Client: The target is a carbohydrate-binding module family 9 domain-containing protein from Bacteroidota.
Target sequence: MLVFLFSCTKPESNATSEEKNGSDTADRIGDGNYNAHKASEEIVIDGKGDEKSWDKATWAPLKYKWLGEDYTPEDFSGRYKILWNEDKIYYLVEITDDILNDQRPDPFNDWWEDDCLELFIDEDKSGGNHQFNHNAFAYHITLDYDAVDIGPDQKPHLYNKDVETKRTKNGNVYTWEVGMKVFKDTYKDGEDNPPVKLTEGKKLGFAVSYNDNDTTGGRENFVGSMEIPGEDKNRGWIDAGLFGTLELVK
Starting binder, a nanobody, numbered sequentially like the target: DVQLVESGGGSVQAGGSLRLSCAASGKTFGLTVMGWFRQAPGKEREGVAAGNSIFEKLYYADSVKGRFTVSLDNAENTVYLQMNSLKPEDTALYYCAADFYPFIRALRPEQYNYWGQGTQVTVSS

Predicted structure:
Amino acid sequence: MLVFLFSCTKPESNATSEEKNGSDTADRIGDGNYNAHKASEEIVIDGKGDEKSWDKATWAPLKYKWLGEDYTPEDFSGRYKILWNEDKIYYLVEITDDILNDQRPDPFNDWWEDDCLELFIDEDKSGGNHQFNHNAFAYHITLDYDAVDIGPDQKPHLYNKDVETKRTKNGNVYTWEVGMKVFKDTYKDGEDNPPVKLTEGKKLGFAVSYNDNDTTGGRENFVGSMEIPGEDKNRGWIDAGLFGTLELVK
Amino acid sequence: DVQLVESGGGSVQAGGSLRLSCAASGKTFGLTVMGWFRQAPGKEREGVAAGNSIFEKLYYADSVKGRFTVSLDNAENTVYLQMNSLKPEDTALYYCAADFYPFIRALRPEQYNYWGQGTQVTVSS
Repeated sequence: MLVFLFSCTKPESNATSEEKNGSDTADRIGDGNYNAHKASEEIVIDGKGDEKSWDKATWAPLKYKWLGEDYTPEDFSGRYKILWNEDKIYYLVEITDDILNDQRPDPFNDWWEDDCLELFIDEDKSGGNHQFNHNAFAYHITLDYDAVDIGPDQKPHLYNKDVETKRTKNGNVYTWEVGMKVFKDTYKDGEDNPPVKLTEGKKLGFAVSYNDNDTTGGRENFVGSMEIPGEDKNRGWIDAGLFGTLELVK
Repeated sequence: DVQLVESGGGSVQAGGSLRLSCAASGKTFGLTVMGWFRQAPGKEREGVAAGNSIFEKLYYADSVKGRFTVSLDNAENTVYLQMNSLKPEDTALYYCAADFYPFIRALRPEQYNYWGQGTQVTVSS
């Protein structure tokens, strides 16, 4: 009983809407947290984000530099929206990059080393170490829409049946649309895992990041939805306690 | 907290060999990528060779392919660089770097969070 007694006190909630849960549903955005509204229609993953439900979602910025040289907004900007329904969490992520030449000149570059959208999810917001285990998932979504994470066997696995992605481009704006099933930490690679049924009021740990490996300007940038304290800006890969709170609201 | 300590640098005549080693200590569980970088006077730091233990791959700069060999000892958290057929243009301060995040370009120095102090390699003609 060592740990959960001490600082703990994660309140098992007061009986009241936990002071802020139910009736305090104002969107909290831009500080690493997000309140996601429920989609009122099917979200078709086609990279367009043209469903009416997206209109009620609020944009949050990808503005915390995790790694790389300083950026101006004119060089790079990113923003995201989140929706949910009982089956999935949906992301709409817009990346604007002023460098039009995004070719990869190295023919031996592996797909996991290219630009990727990264979606971190901790189903029960438990925090803690998630390196090489499914206490949280760290989906690395490649330019070919492969969703990759490292399993308990310390090997890469594809999670494409759990995460569906499409992307469109208009000028220098890239729009990624993602539908993601959510799973408990009992997930077993290679097996048939039942996804969680999502409900109003649920809180998850989450982070969104983008790794921009377009080096035409000689810059490599790693930008995320929340601040990571300290020197190791990749710490989100290890510690789910750094994640923000995603709350599922009406 | 991770500390990296390089050793094995020194002076050698062209055509000679040196073997560098870099040991990681501290909270090293889960390091996935380790590599060697170098910086000559007046030049930017550049990738030389690296290994990714998750994807089981080794990477080499074109300028050292066939002459240098990188190897990883995951049990000892140590990376080695065997440098053969050394040339005067290999003269540089050689750094070891490591990271926990396996989805990086292994020869890009800006993608590594942990760095050693460097060891000098000097190749005389």
The structures and the binding effects discussed here are all computed, not measured, and may be mistaken.

Client: Trial 1 makes p.Phe103Leu, in the binder's third binding loop, CDR3. Is binding to the target preserved in this variant?

Consultant: No, it's predicted to be greatly reduced, so the parent stays as it is. In the parent, the binder's Phe103 packs against the target's Trp112, His140, Val148, Ile150 and Trp237, a largely greasy, aromatic group. With Leu103 the model no longer settles on a dependable placement, so there are no new contacts to read. A likely reason is that leucine is greasy too, but smaller and without an aromatic ring to set against those residues.

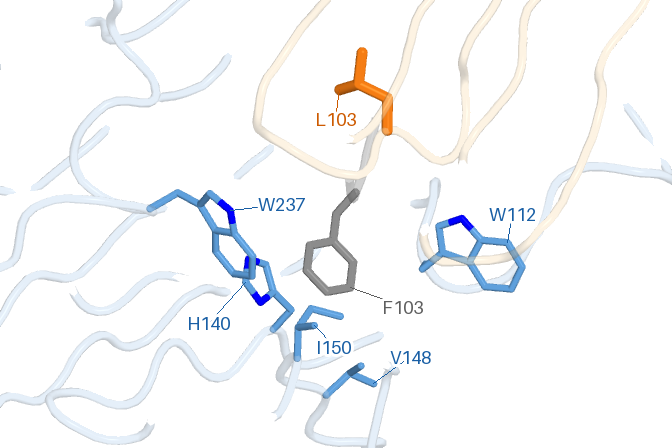
Close-up of p.Phe103Leu laid onto the earlier design's pose, with the old side chain in gray, the new one in orange, and target residues Trp112, His140, Val148, Ile150 and Trp237 in blue. Here and below, any dashes link polar atoms that lie close in one sampled model; the text goes by what most predictions agree on, which may be fewer bonds.

Client: Trial 2 makes p.Glu110Leu + p.Tyr114Arg, both in CDR3. Are these changes likely to be harmful to binding?

Consultant: No, they are likely beneficial: the prediction is plainly better, and both changes carry forward into a new parent. Glu110 sits against the target's Glu220, negative beside negative. Leu110 removes that clash of charge and makes only light contact with Leu67 and Glu220. Tyr114 hydrogen-bonds to the target's Asp232, and Arg114 forms a salt bridge with it instead. Elsewhere, the binder's Lys57 loses its packing on Trp112. Both changes suit an acidic stretch of target, which may explain the gain, but they arrive together and neither can be credited alone.

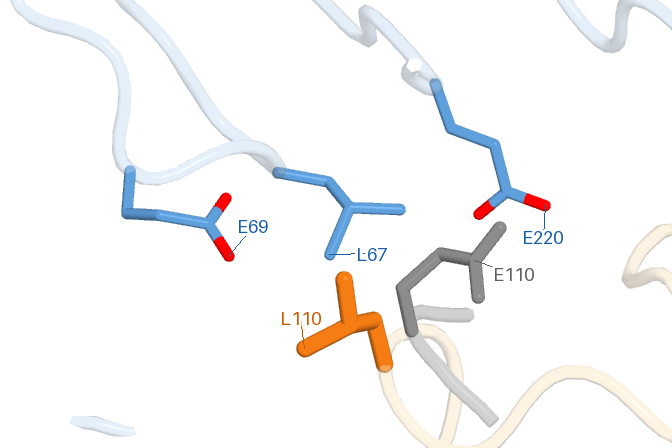
Close-up of p.Glu110Leu with target residues Leu67, Glu69 and Glu220.

Client: Trial 3 makes p.Arg105Tyr, again in CDR3. Does it raise, lower or preserve binding to the target?

Consultant: It is predicted to lower it, by a large margin, and the parent is unchanged. Arg105 hydrogen-bonds to the backbones of the target's Glu113 and Asn213 and packs on both residues. With Tyr105 the model finds no placement it can trust, so what replaces those contacts is unknown. Losing them could matter, but they don't by themselves account for so large a drop.

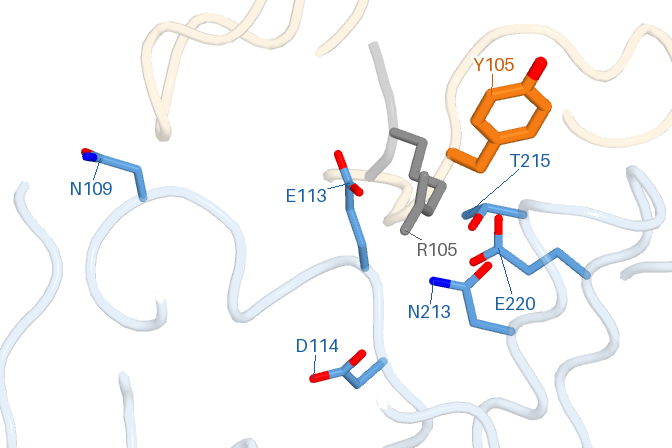
Close-up of p.Arg105Tyr with target residues Asn109, Glu113, Asp114, Asn213, Thr215 and Glu220.

Client: Trial 4 makes p.Gly30Pro + p.Phe100Pro + p.Pro102Val + p.Arg105Lys, the first in CDR1 and the rest in CDR3. Is the effect on affinity positive, negative or null?

Consultant: Negative, by prediction, and plainly so; none of the four is kept. Pro30 keeps the backbone hydrogen bond to the target's Gln131 and adds packing on Phe132. Pro100 still packs on Ile238 but loses the backbone hydrogen bond to Trp237 that Phe100 makes. At position 102, packing moves from Trp237 to Ile150. Lys105 still packs on Glu113 and Asn213, without arginine's hydrogen bonds to their backbones.

Further off, Tyr101 loses its hydrogen bond to His140 and Asn113 loses its bond to Asp232, while Phe29, Thr32 and Asp99 pick up some packing. With losses and gains this mixed, the contacts can't show which change does the damage.

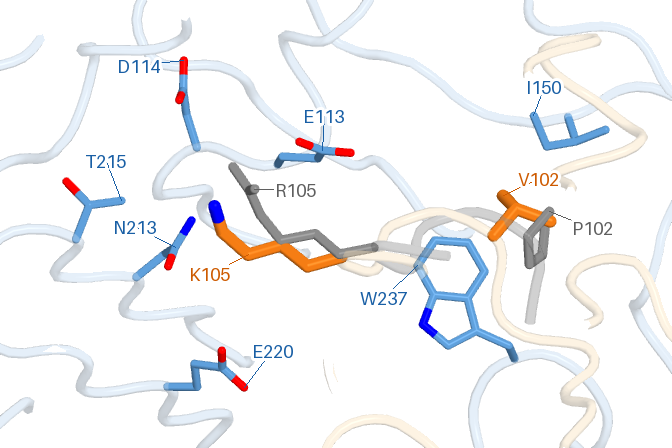
Close-up of p.Arg105Lys and p.Pro102Val with target residues Glu113, Asp114, Ile150, Asn213, Thr215, Glu220 and Trp237.

Client: Trial 5 makes p.Phe100Tyr in CDR3. Is this variant a stronger binder than the parent?

Consultant: No, the two are predicted to be about equivalent, and the parent keeps Phe100. Either residue makes the backbone hydrogen bond to the target's Trp237 and packs on Ile238. Arg105 loses its hydrogen bond to the backbone of Glu113, with no visible cost. Tyrosine is phenylalanine plus a hydroxyl, and here that hydroxyl seems to gain nothing from the target.

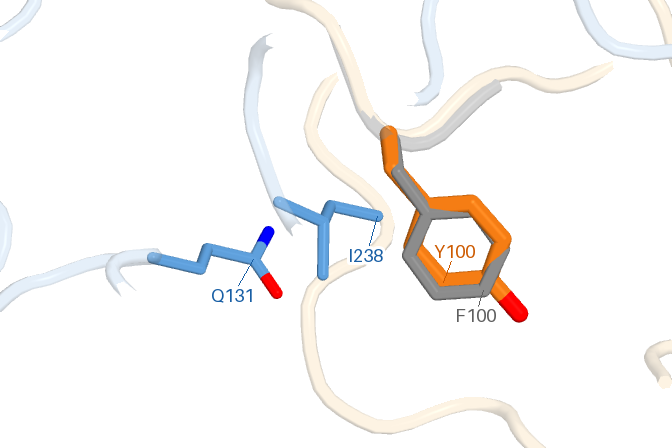
Close-up of p.Phe100Tyr with target residues Gln131 and Ile238.

Client: Trial 6 makes p.Tyr101Asn in CDR3. Is binding to the target preserved?

Consultant: Preserved and, by prediction, plainly improved, so Asn101 joins the parent. Tyr101 hydrogen-bonds to the target's Glu118 and His140 and packs on His140, Asn234 and Trp237. Asn101 keeps only the packing on Asn234 and Trp237. The variant therefore does better with fewer contacts, and the contacts don't explain why. What can be said is that the larger tyrosine isn't needed here.

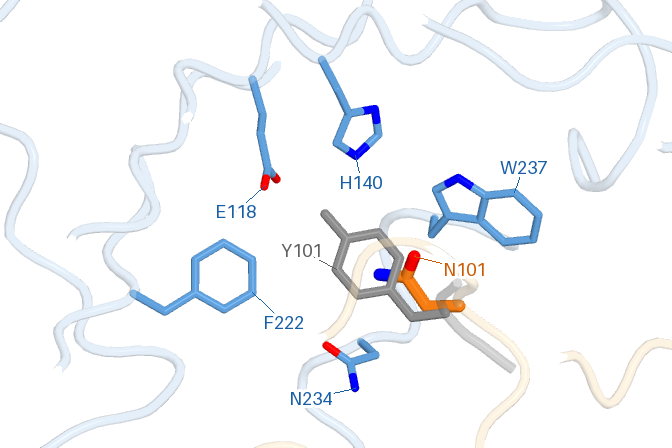
Close-up of p.Tyr101Asn with target residues Glu118, His140, Phe222, Asn234 and Trp237.

Client: Trial 7 makes p.Asp99Glu in CDR3. Is it likely to be harmful to binding?

Consultant: No, likely neutral, and the parent keeps Asp99. Both side chains hydrogen-bond to the target's Asn234, and both sit near Asp232, which carries the same negative charge. Glu99 adds packing on Asn234, and the neighbouring Asn101 gains a hydrogen bond to that residue, while Gln111 loses its packing on Leu67. The near-equal result fits a swap that keeps the charge and only lengthens the side chain.

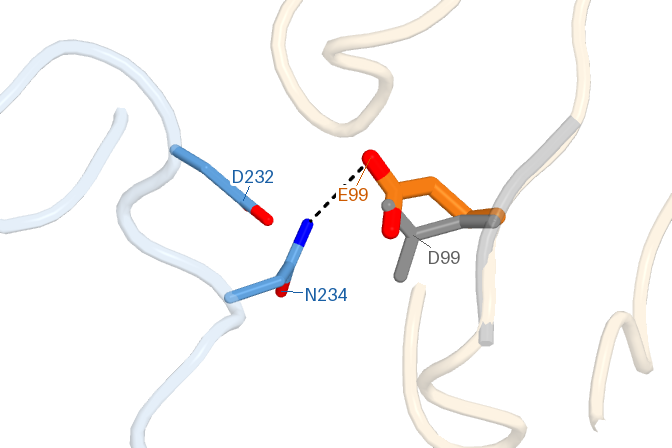
Close-up of p.Asp99Glu with target residues Asp232 and Asn234.

Client: Trial 8 makes p.Arg108Lys in CDR3. Does it raise, lower or preserve binding?

Consultant: It is predicted to preserve it, and the parent keeps Arg108. Arg108 packs on the target's Glu220 and forms a salt bridge with it; Lys108 has only a glancing contact there. Gln111 also loses its packing on Leu67. The positive charge remains, but the modelled salt bridge doesn't, which suggests that this pairing adds little.

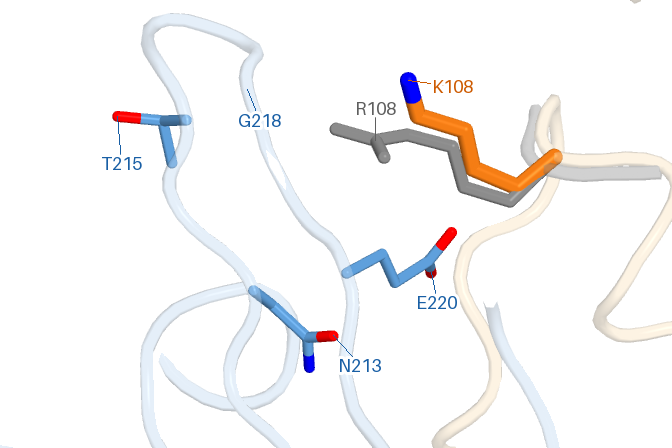
Close-up of p.Arg108Lys with target residues Asn213, Thr215, Gly218 and Glu220.

Client: Trial 9 makes p.Arg105Tyr once more, now on a parent that carries Asn101. Is the effect on affinity positive, negative or null?

Consultant: Null, by prediction, and the parent keeps Arg105. In this parent, Arg105 packs on the target's Trp112 and Glu113, and Tyr105 keeps the packing on Glu113. The same change is predicted to be very damaging in trial 3, where the parent still has Tyr101. The cost of losing Arg105 therefore seems to depend on the rest of the loop, though the contacts don't show how.

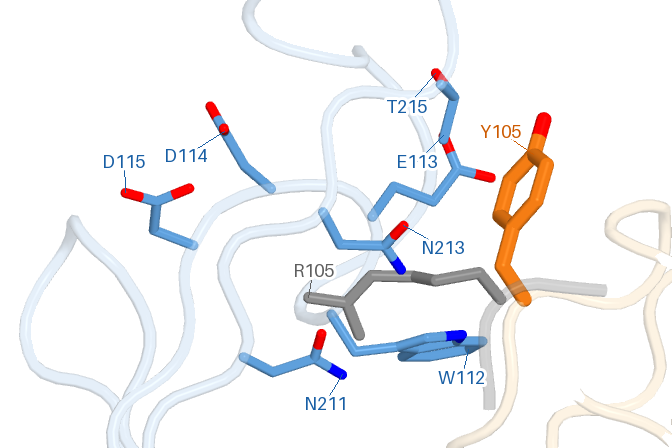
Close-up of p.Arg105Tyr with target residues Trp112, Glu113, Asp114, Asp115, Asn211, Asn213 and Thr215.

Client: Trial 10 makes p.Asp99Glu + p.Arg108Met, both in CDR3. Is this variant a stronger binder than the parent?

Consultant: No, it's predicted to be equivalent, and neither change is kept. Glu99 again holds its hydrogen bond to the target's Asn234 and packs on it, still close to Asp232, and Asn101 again gains a bond to Asn234. Met108 packs on Glu220 but can't form a salt bridge. Arg105 now makes one with Glu220, which may compensate, and Leu110 packs on Gly68.

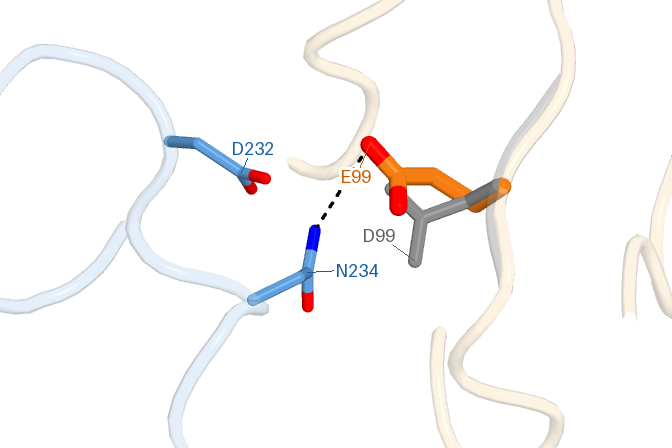
Close-up of p.Asp99Glu with target residues Asp232 and Asn234.

Client: Trial 11 makes p.Phe55Asn + p.Tyr59Asn in CDR2, with p.Phe103Leu + p.Leu110Gly in CDR3. Is binding preserved?

Consultant: No, it's predicted to be greatly reduced, and the parent stands. Before the changes, Phe55 packs on the target's Trp111, Trp112 and Pro156; Tyr59 on Asp110, Trp112 and Glu113; and Phe103 on Trp111, His140, Val148, Asp149, Ile150 and Trp237. Leu110 only grazes Leu67, Gly68 and Glu220. Afterwards the model gives no reliable placement for any of the four. Since p.Phe103Leu alone has a similar effect in trial 1, it may be enough to explain the loss; the other three remain unjudged.

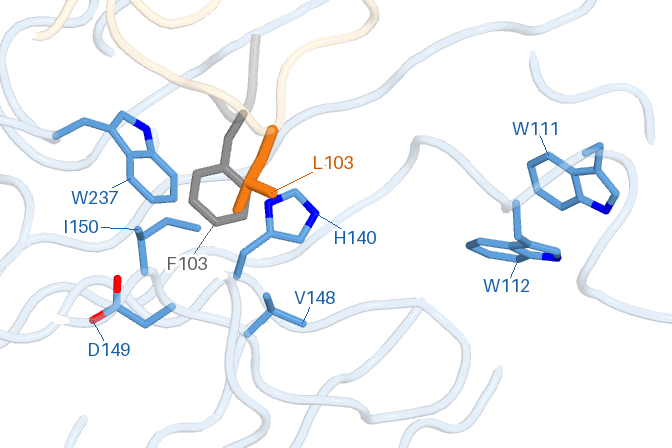
Close-up of p.Phe103Leu with target residues Trp111, Trp112, His140, Val148, Asp149, Ile150 and Trp237.

Client: Trial 12 makes p.Phe103Lys in CDR3. Is it likely to be harmful to binding?

Consultant: Yes, likely very harmful, and the parent keeps Phe103. Lys103 hydrogen-bonds to the backbones of the target's Ala138 and Val148 but packs only on His140 and Trp237, giving up Trp111, Asp149 and Ile150. Arg105 gains a hydrogen bond to Asn211. The new polar contacts probably can't repay the loss of an aromatic ring among mostly greasy neighbours.

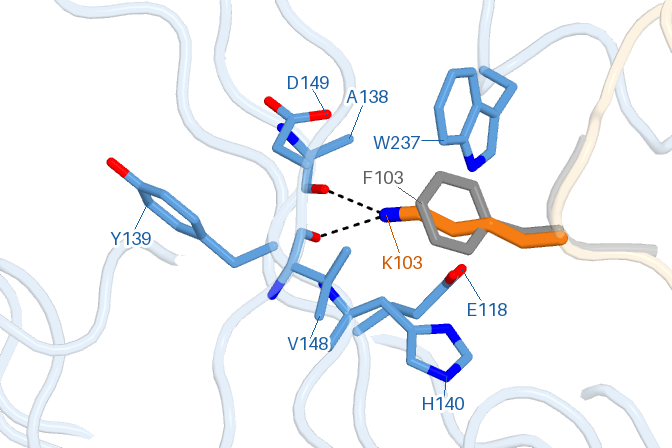
Close-up of p.Phe103Lys with target residues Glu118, Ala138, Tyr139, His140, Val148, Asp149 and Trp237.

Client: Trial 13 makes p.Leu58Asp in CDR2, with p.Asp99Glu + p.Phe103Trp + p.Arg108Lys in CDR3. Do these changes raise, lower or preserve binding?

Consultant: They are predicted to raise it, plainly, and all four carry into a new parent. Trp103 packs on the target's Trp111, Trp112, His140, Val148, Ile150 and Trp237, so a large aromatic side chain still fills this site. Position 58 has no steady target contact before or after. Glu99 keeps its bond to Asn234, and Lys108 this time keeps both the packing and the salt bridge with Glu220.

Nearby, Asn101 gains a hydrogen bond to Asn234, Pro102 shifts its packing from Trp237 to Ile150, and Asn113 trades its bond to Asp232 for one to the backbone of Glu231. Glu99 and Lys108 are each neutral alone in trials 7 and 8, so Trp103 is a plausible source of the gain, but no trial separates it from Asp58.

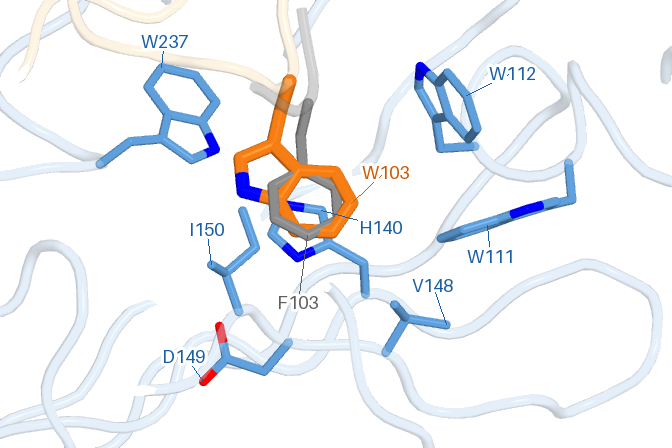
Close-up of p.Phe103Trp with target residues Trp111, Trp112, His140, Val148, Asp149, Ile150 and Trp237.

Client: Trial 14 makes p.Lys57His in CDR2. Is the effect on affinity positive, negative or null?

Consultant: Null, by prediction, and the parent keeps Lys57. Lys57 forms a salt bridge with the target's Asp110, whereas His57 only skims Asn109 and Asp110. That salt bridge appears to be worth little to this design.

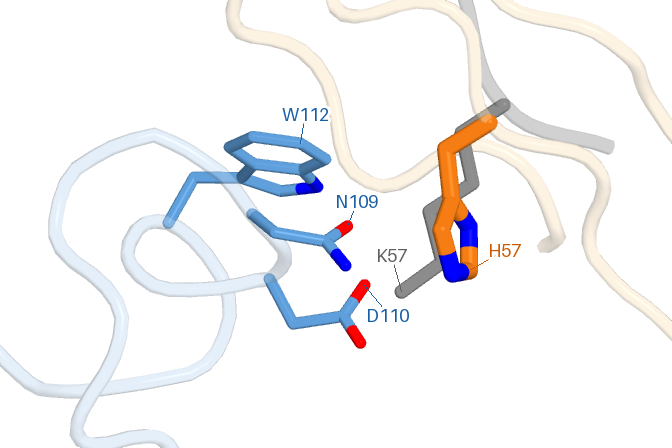
Close-up of p.Lys57His with target residues Asn109, Asp110 and Trp112.

Client: Trial 15 makes p.Tyr59Lys in CDR2. Is this variant a stronger binder than the parent?

Consultant: No, it's predicted to be equivalent, and the parent keeps Tyr59. Tyr59 has only slight contact with the target's Trp112 and Glu113. Lys59 packs on Glu113 and forms a salt bridge with it, and Leu110 packs on Gly68. Opposite charges do meet, yet the extra contact brings no predicted gain.

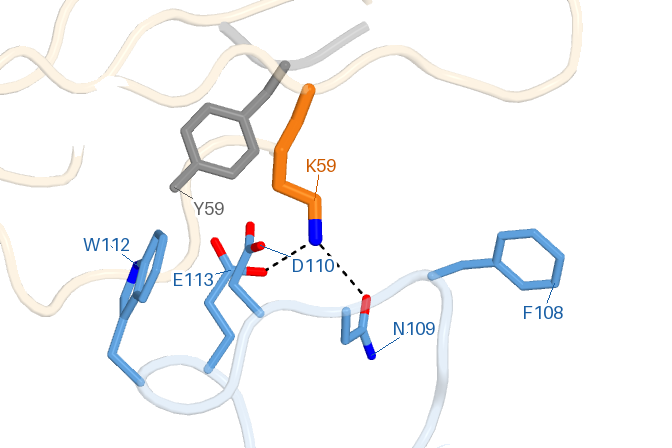
Close-up of p.Tyr59Lys with target residues Phe108, Asn109, Asp110, Trp112 and Glu113.

Client: Which design is best overall, and what separates it from the start?

Consultant: The parent from trial 13 is the best, and it is predicted to bind far better than the start, with moderate confidence in its modelled interface. It carries p.Leu58Asp, p.Asp99Glu, p.Tyr101Asn, p.Phe103Trp, p.Arg108Lys, p.Glu110Leu and p.Tyr114Arg.
Final sequence: DVQLVESGGGSVQAGGSLRLSCAASGKTFGLTVMGWFRQAPGKEREGVAAGNSIFEKDYYADSVKGRFTVSLDNAENTVYLQMNSLKPEDTALYYCAAEFNPWIRALKPLQYNRWGQGTQVTVSS

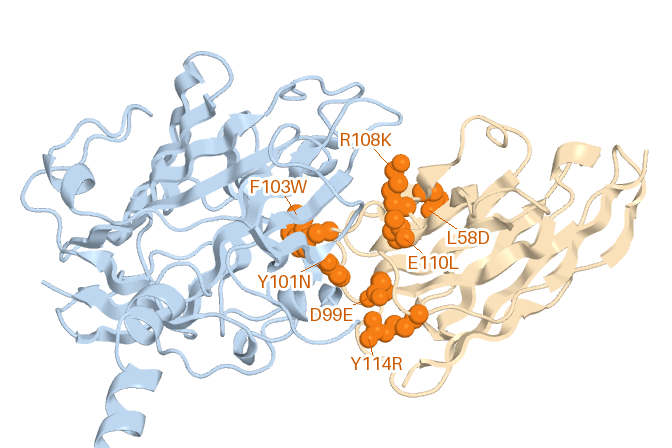
The whole final complex, with the target in pale blue, the binder in pale orange, and the side chains that differ from the start as orange spheres.

Client: What does this target want from a binder?

Consultant: Above all, the predictions favor a large aromatic side chain at position 103, set among Trp111, Trp112, His140, Val148, Ile150 and Trp237. Phenylalanine works and tryptophan may work better, though it is only tried alongside other changes. Leucine and lysine are the ones to avoid. Phe55 packs on the same two tryptophans and looks worth keeping, but it is never tested alone.

Around the target's acidic residues, the predictions favor dropping the binder's negative charge at 110 and placing a positive one at 114, facing Asp232. Those two changes are tested only as a pair. Negative charge isn't ruled out everywhere: at 99, aspartate and glutamate do equally well beside Asn234.

At 101, asparagine is favored over tyrosine, for reasons the contacts don't reveal. At 105, arginine is the safer choice, since tyrosine is very damaging in one parent and neutral in a later one. Positions 57, 59, 100 and 108 tolerate the single changes tried, so a new salt bridge or hydroxyl there shouldn't be expected to help much. Proline at 100 is best treated with caution, as it appears only in a losing group.